# A nanobody against a DsrE/DsrF-like protein, one side chain at a time

The surface this nanobody covers is mostly helix, with a nonpolar centre, charged residues at one end and a strip of beta strands alongside. It belongs to the target, a DsrE/DsrF-like family protein from Litorivicinus lipolyticus. All structures and binding effects described here are computed, not measured.

Target sequence: MIALVISAPWWERSATKAGLDLAMTLASFDLPFELFIQGQACAMQNRNAPKGHPAKALSSLALYGKSAWFTDTPGDWIEGATLVTAADMNARIRACTQVIRL

Starting nanobody: QVQLVESGGGLVQAGASLRLSCAASGSGLNAINVIMGWYRQAPGKQRELVAAILLVNDITNYADSVKGRFTISRDRAKNMVYLQMNSLKPEDTAVYYCNFKRVTYEERYSSWGQGTQVTVSS

The predicted pose of the binder on its target:
């Protein structure tokens, strides 16, 4: 199981785009992975991402077959975000065989 | 555009080995969100995944039917992807296609080779 961990600050548009492009590629190829959105990246889950911001692509992951992921921050997030504690998130990441951090 | 050229197919007896090669050329070959792989299609069946490799860190995935017998690998310097096929069985008979896939919010890009025939006789 691959862990894709996105933690770059949401305002860093290049890092946000790179993480979401990789998530979409993994999902489109049916390569099994778990997605984790933590820390300062969590605001990318906001329904009201600015027009043209790469975070708007996050809501499209279900179209690529990825409908759920884990987040460590509570909020009024788009459908698919599953809130877990930071400790639980770290345990789930350690259970994965390979980790990609962006 | 990415172009893919397969080679290495042929007719072999059950239990034999073959090595397929896929030469990639074009732009975007080094992007972090690229998956290359091998699919196969037997007559009357849907094309199915055989093996895949994620180019950013060489993570691999295999169909259950080929685990332990087939190995995907690549040579980054030559832009080559290989499929080593050992202990071949008649049910491995198919056309094998190399695939290059990259997906962004703006674009879903997929490129296929022409295919190479593998025939395994009993």
């Amino acid at each position: 199981m691959i862990a894709l961990v996105i933690s770059a600050p949401w305002w860093e548009r290049s890092a946000t785009k790179a993480g979401l492009d990789l998530a979409m590629t993994l999902a489109s190829f049916d390569l099994p992975f778990e997605l984790f959105i933590q820390g300062q990246a969590c605001a990318m889950q906001n329904r009201n991402a600015p027009k043209g911001h790469p975070a708007k692509a996050l809501s499209s992951l279900a179209l690529y077959g990825k409908s759920a992921w884990f987040t460590d921050t509570p909020g009024d997030w788009i459908e698919g975000a599953t809130l877990v504690t930071a400790a639980d998130m770290n345990a789930r990441i350690r259970a994965c065989t390979q980790v990609i951090r962006l | 555009q990415v172009q893919l050229v397969e080679s290495g197919g042929g007719l072999v007896q059950a239990g034999a080995s073959l090595r397929l090669s896929c030469a990639a050329s074009g732009s975007g070959l080094n992007a972090i969100n690229v998956i290359m792989g091998w699919y196969r299609q037997a007559p009357g069946k849907q094309r199915e995944l055989v093996a895949a490799i994620l180019l950013v860190n060489d993570i691999t995935n295999y169909a259950d039917s080929v685990k332990g017998r087939f190995t995907i690998s690549r040579d980054r310097a030559k832009n080559m992807v290989y499929l080593q096929m050992n202990s071949l069985k008649p049910e491995d008979t198919a056309v094998y296609y190399c695939n290059f896939k990259r997906v962004t919010y703006e674009e879903r890009y997929s490129s296929w080779g022409q295919g190479t025939q593998v025939t395994v006789s009993s």

Residues are numbered sequentially along each chain, not by an antibody scheme. Of the binder's recognition loops, CDR1 lies along the target helix from D21 to F29, CDR2 reaches target strand residues I2, Q98 and I100, and CDR3 extends towards target K17, A57 and Y64. Each trial makes one mutation in the best design so far and is judged against it.

## CDR3 on the helices, CDR2 on the strands

Trial 1 makes Y105N in CDR3, and predicted affinity decreases. The tyrosine rests on target A57; asparagine keeps that contact, reaches target M24 and hydrogen-bonds to target S60. However, binder framework residues Y39 and L49 lose contact with target F29, which may outweigh the local gains.

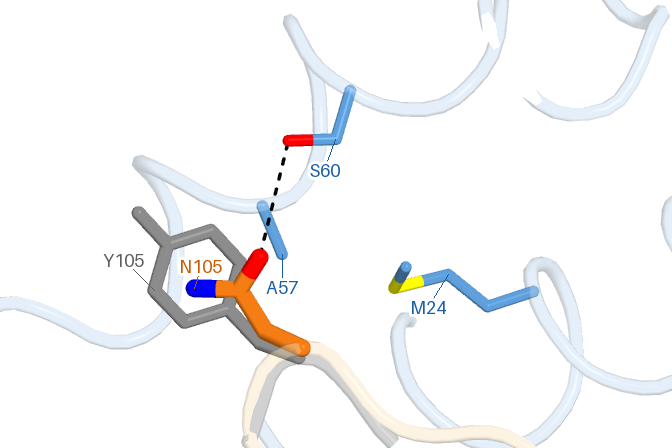
Y105N near target M24, A57 and S60, with the old side chain gray, the new one orange and target residues blue. In every panel, a dashed line is a polar contact in that particular model; a bond that most other predictions lack is treated as absent in the text.

Trial 2, I59R in CDR2, weakens the modelled interaction. Isoleucine lies against target I2 and Q98, whereas the arginine cannot be placed reliably. A charge may be unwelcome beside the nonpolar target I2.

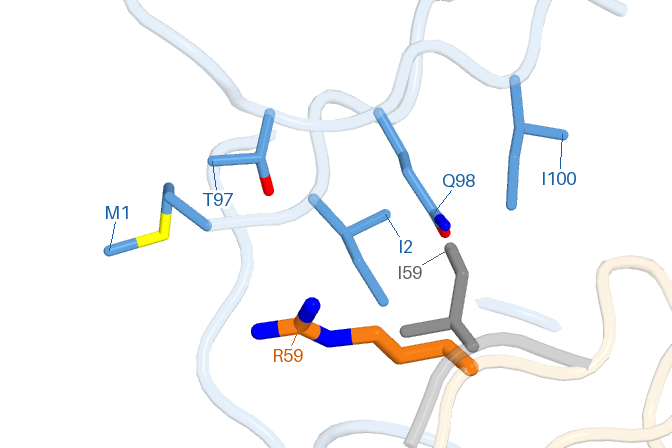
I59R beside target I2, Q98 and I100.

Trial 3 puts tyrosine at the same position, I59Y, and predicted affinity is essentially unchanged. The ring meets target I2 and Q98 as isoleucine does, while binder L49 loses target F29. Tyrosine seems tolerated without adding anything, so isoleucine stays.

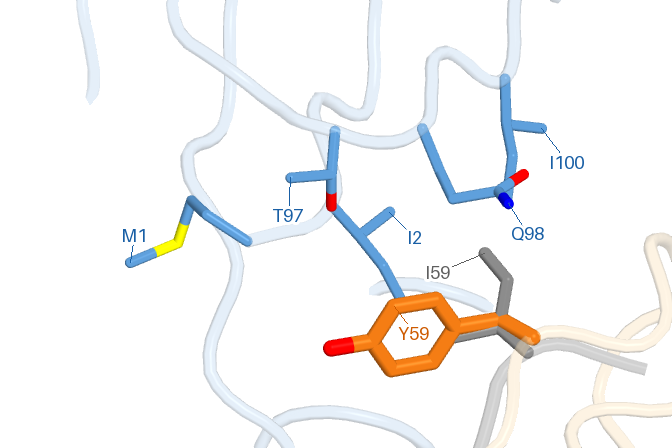
I59Y beside target I2, Q98 and I100.

With V103T in CDR3, trial 4 is inferior by the score. Valine sits among target M24, T25 and Y64, with a backbone hydrogen bond to T25. Threonine has nearly the same shape but exchanges a methyl for a hydroxyl. Its placement is uncertain, though the result suggests that this site prefers a nonpolar surface.

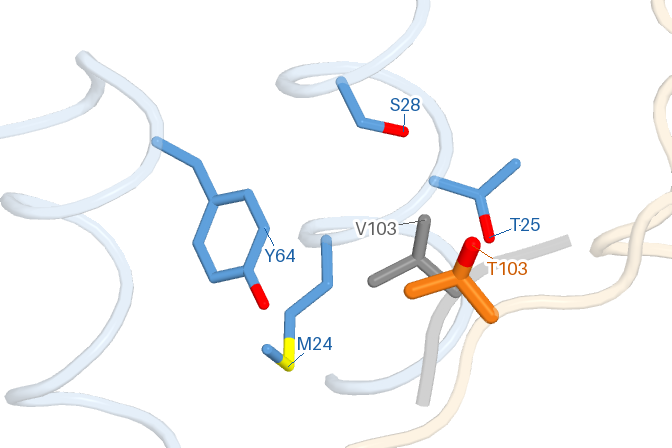
V103T among target M24, T25, S28 and Y64.

Next door, trial 5 makes R102H, and the modelled interaction gets weaker. Arginine only grazes target T25, and histidine has no dependable modelled position, so the contacts do not explain the loss.

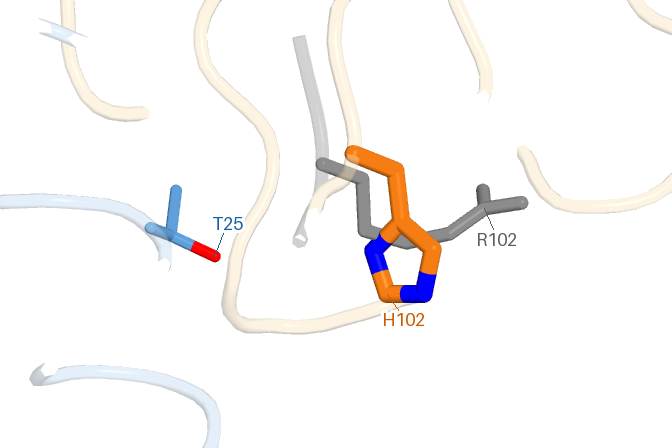
R102H near target T25.

Trial 6 makes N57W in CDR2, and predicted affinity increases. Asparagine touches target I100, while tryptophan spans both I100 and L102. Its broad ring plausibly shields these nonpolar strand residues from water better than a small amide can. Elsewhere, binder Y105 gains target M24 and S60, and binder L49 loses target F29. N57W is carried forward.

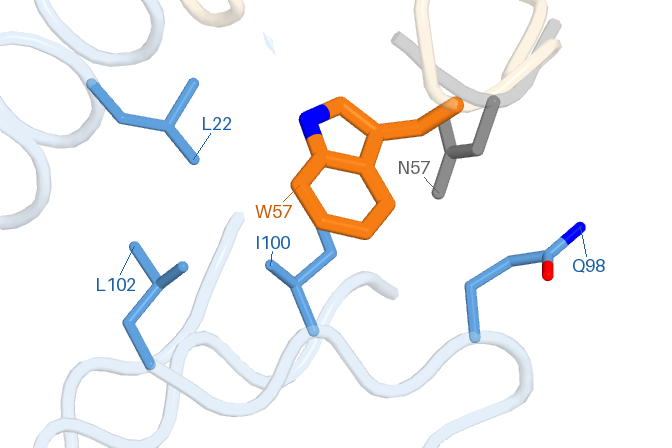
N57W with target L22, Q98, I100 and L102.

In trial 7, Y105R in CDR3 lowers predicted affinity. Tyrosine now contacts target M24, A57 and S60, and arginine gives up S60. Binder E106 is no longer close to the like-charged target D21, but any relief is insufficient. The ring may simply fit this helical surface better than a flexible, charged chain.

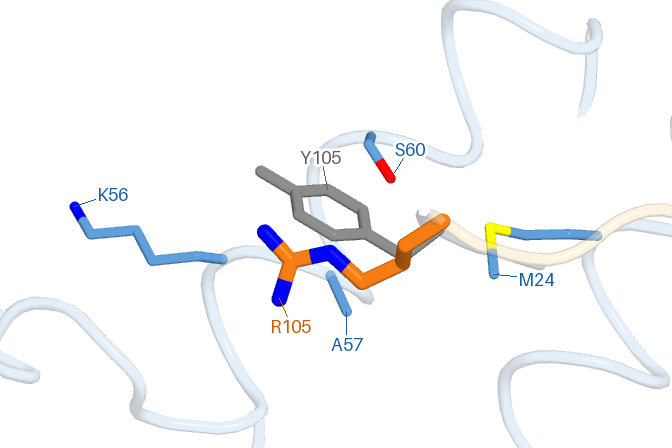
Y105R with target M24, K56, A57 and S60.

## The central helix and the neighbouring strands

Trial 8 makes N33R in CDR1, and the modelled interaction gets much weaker. Asparagine lies against target D21 and L22 and hydrogen-bonds to target T25 through both backbone and side chain. Arginine touches target A18 and D21 and makes neither bond. Among other shifts, binder V103 also loses its backbone bond to T25, suggesting that the long side chain disturbs how both loops sit on the helix.

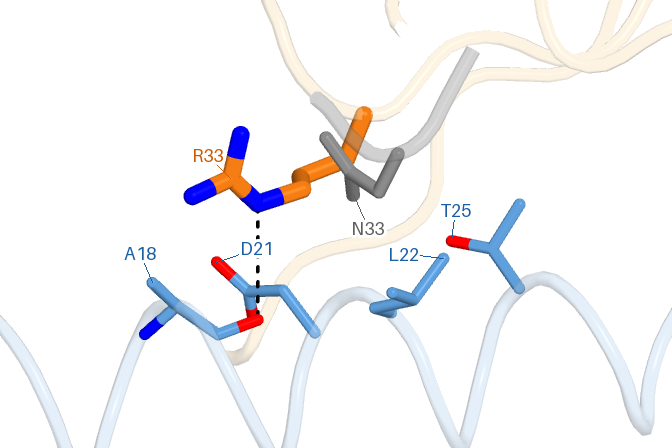
N33R along target A18, D21, L22 and T25.

Trial 9, I59W in CDR2, is inferior by the score. Isoleucine now touches target I2, Q98 and I100; tryptophan trades I100 for target L31. Contacts shift elsewhere too, with binder W57 losing target L102. The bulky ring may interfere with its neighbour's fit on the strands.

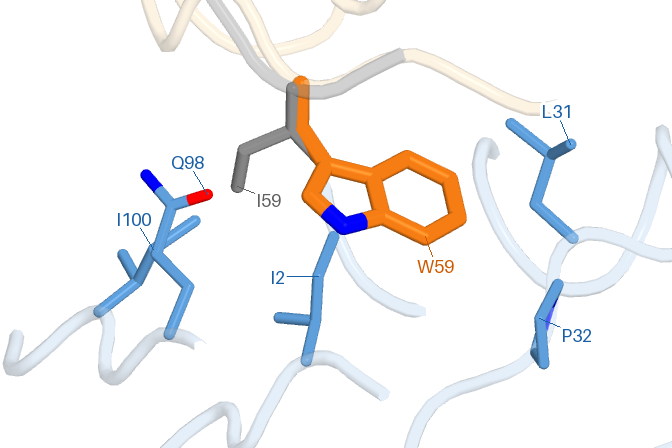
I59W with target I2, L31, P32, Q98 and I100.

For trial 10 the mutation is W57D, and predicted affinity decreases sharply. Where tryptophan covers target I100 and L102, aspartate hardly reaches I100. A short, charged side chain probably leaves this nonpolar patch exposed, which agrees with trial 6.

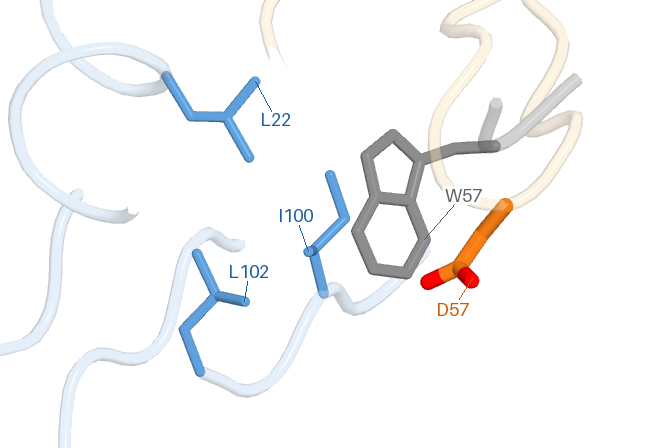
W57D near target L22, I100 and L102.

Trial 11 makes L54M in CDR2, and the modelled interaction weakens. Methionine retains leucine's contacts with target L22 and L26 and adds target I100, so the contacts alone do not account for the result. Holding the more flexible methionine in place may carry a cost.

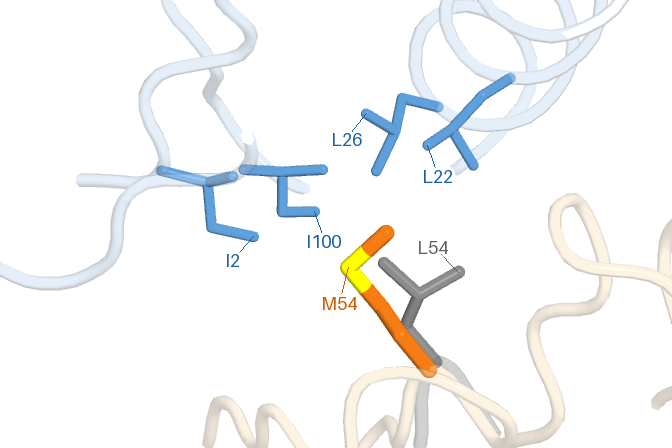
L54M among target I2, L22, L26 and I100.

At the same position, L54H makes trial 12 far inferior by the score. Leucine nestles against target L22 and L26, but the histidine's placement is unresolved. A polar ring probably matches these leucines poorly, which would explain why it costs more than methionine.

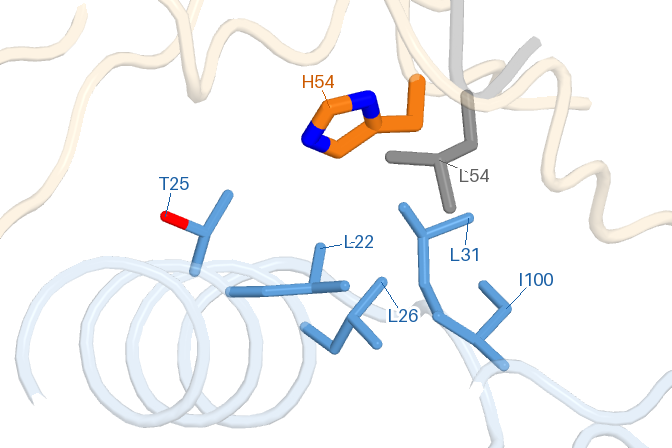
L54H among target L22, T25, L26, L31 and I100.

Trial 13 returns to CDR1 with N33L, and predicted affinity falls steeply. Leucine is close to asparagine in size and still touches target D21 and L22, but the hydrogen bonds to target T25 disappear. Binder I32, I35 and L54 also lose contacts. Since leucine and arginine both give up the T25 bonds, asparagine's polar fit probably helps seat the loop.

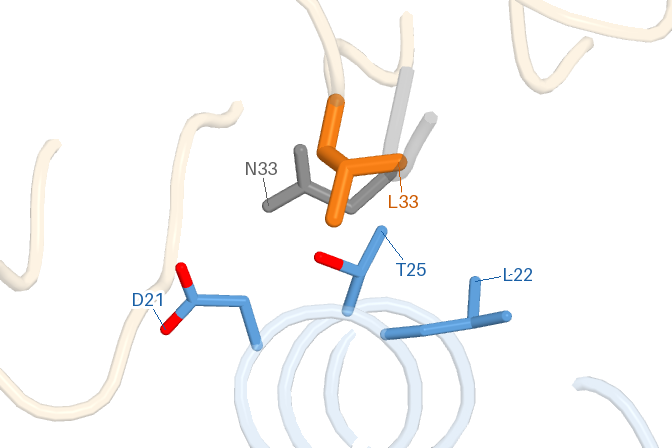
N33L along target D21, L22 and T25.

## Around target F29 and across to the strands

Trial 14 makes N99E in CDR3, and the modelled interaction gets weaker. Asparagine has no consistent target contact, and glutamate merely brushes target F29. Binder L49 regains F29, but binder N33 loses its side-chain bond to target T25. That loss, or a charge beside a nonpolar ring, could be responsible.

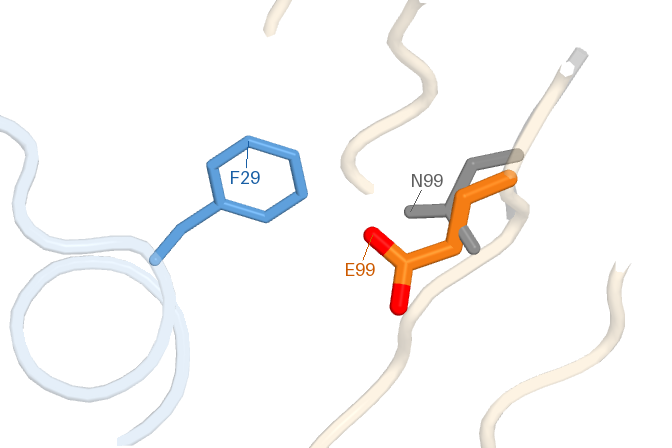
N99E near target F29.

In trial 15, I35W in CDR1 decreases predicted affinity. Isoleucine fits among target T25, L26, F29 and L31. Tryptophan is larger yet loses L26, which suggests that a flat ring follows this surface less well than a compact, branched side chain.

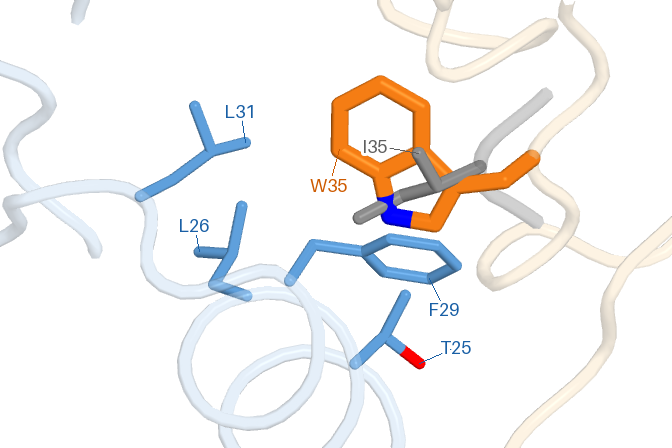
I35W among target T25, L26, F29 and L31.

Trial 16 makes V34G in CDR1, and the modelled interaction gets stronger. Neither valine nor glycine holds a steady contact with the target, so the effect appears indirect. Binder L49 gains target F29 and L31, and binder A52 gains L31, while binder L54 loses target L22. Glycine allows more backbone conformations and may let the nanobody settle differently. V34G joins N57W in the best design so far.

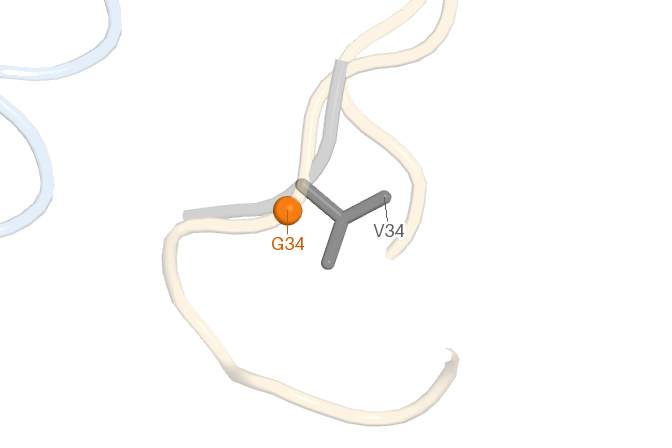
V34G, with no target residue near enough to be drawn.

With I35S in trial 17, predicted affinity decreases greatly. Of isoleucine's partners, target T25, L26, F29 and L31, serine retains only F29. A small polar residue probably leaves a gap in the nonpolar centre, and a new contact between binder A52 and target F29 does not compensate.

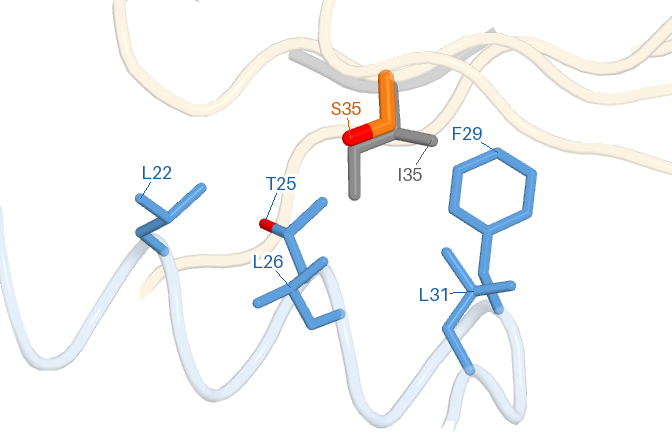
I35S among target L22, T25, L26, F29 and L31.

Trial 18, V103F in CDR3, is superior by the score. Phenylalanine preserves valine's contacts with target M24, T25 and Y64, keeps the backbone bond to T25 and also reaches target S28. Binder N33 loses its side-chain bond to T25 but retains its backbone bond. Together with V103T, this points to a site that favors nonpolar residues and has room for a ring. V103F is carried forward.

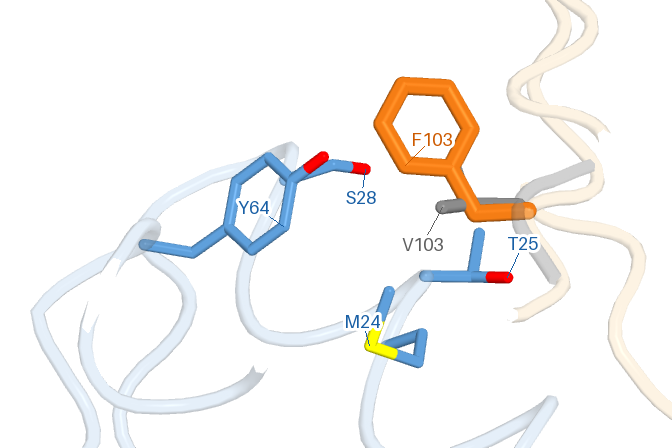
V103F among target M24, T25, S28 and Y64.

Trial 19 makes I59H in CDR2, and the modelled interaction becomes much weaker. Histidine keeps target Q98 and I100 and adds a hydrogen bond to Q98, but loses target I2. The bond may be a poor exchange for nonpolar packing. Tyrosine and tryptophan both keep I2 and cost less, although tryptophan's decline shows that this contact alone is not enough.

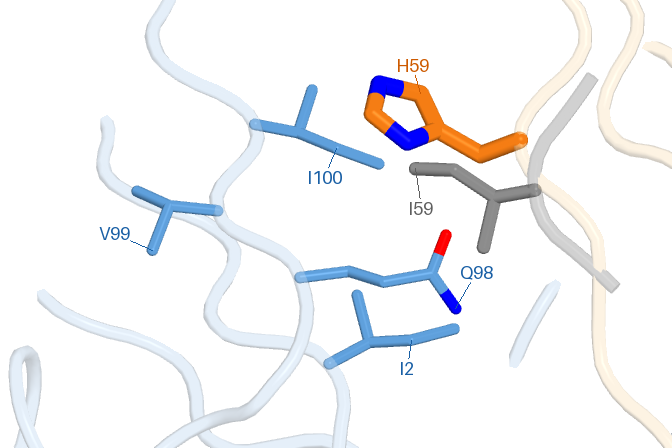
I59H beside target I2, Q98, V99 and I100.

## The whole interface

The best design overall comes from trial 18 and carries V34G, N57W and V103F. It is far superior to the start by the score, and its interface is predicted with confidence.

Final nanobody: QVQLVESGGGLVQAGASLRLSCAASGSGLNAINGIMGWYRQAPGKQRELVAAILLVWDITNYADSVKGRFTISRDRAKNMVYLQMNSLKPEDTAVYYCNFKRFTYEERYSSWGQGTQVTVSS

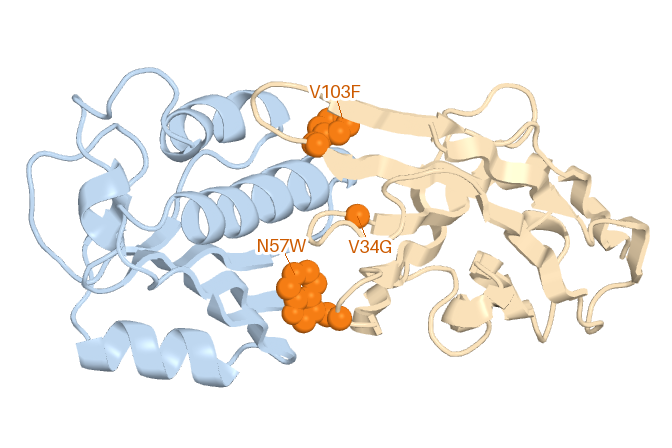
The final complex, with the target pale blue, the binder pale orange and side chains that differ from the start as orange spheres.

The predictions favor a binder that covers this target's nonpolar surface with closely fitted side chains. Large aromatics suit binder position 57, where tryptophan finally rests on target L22 and I100, and position 103, where phenylalanine meets target M24, T25, S28 and Y64. Branched aliphatic residues suit binder I35, L54 and I59, with tyrosine tolerated at 59.

They also favor asparagine at binder position 33, with backbone hydrogen bonds from both 33 and 103 to target T25. Glycine is preferred to valine at binder position 34, and binder N99, R102 and Y105 outperform the replacements tried.

The changes to avoid, by these predictions, are small polar or charged residues at binder positions 35, 57 and 103, histidine at 54 or 59, arginine at 59, and tryptophan at 35 or 59. An added contact or hydrogen bond is not enough to raise predicted affinity, so each needs weighing against the packing it displaces.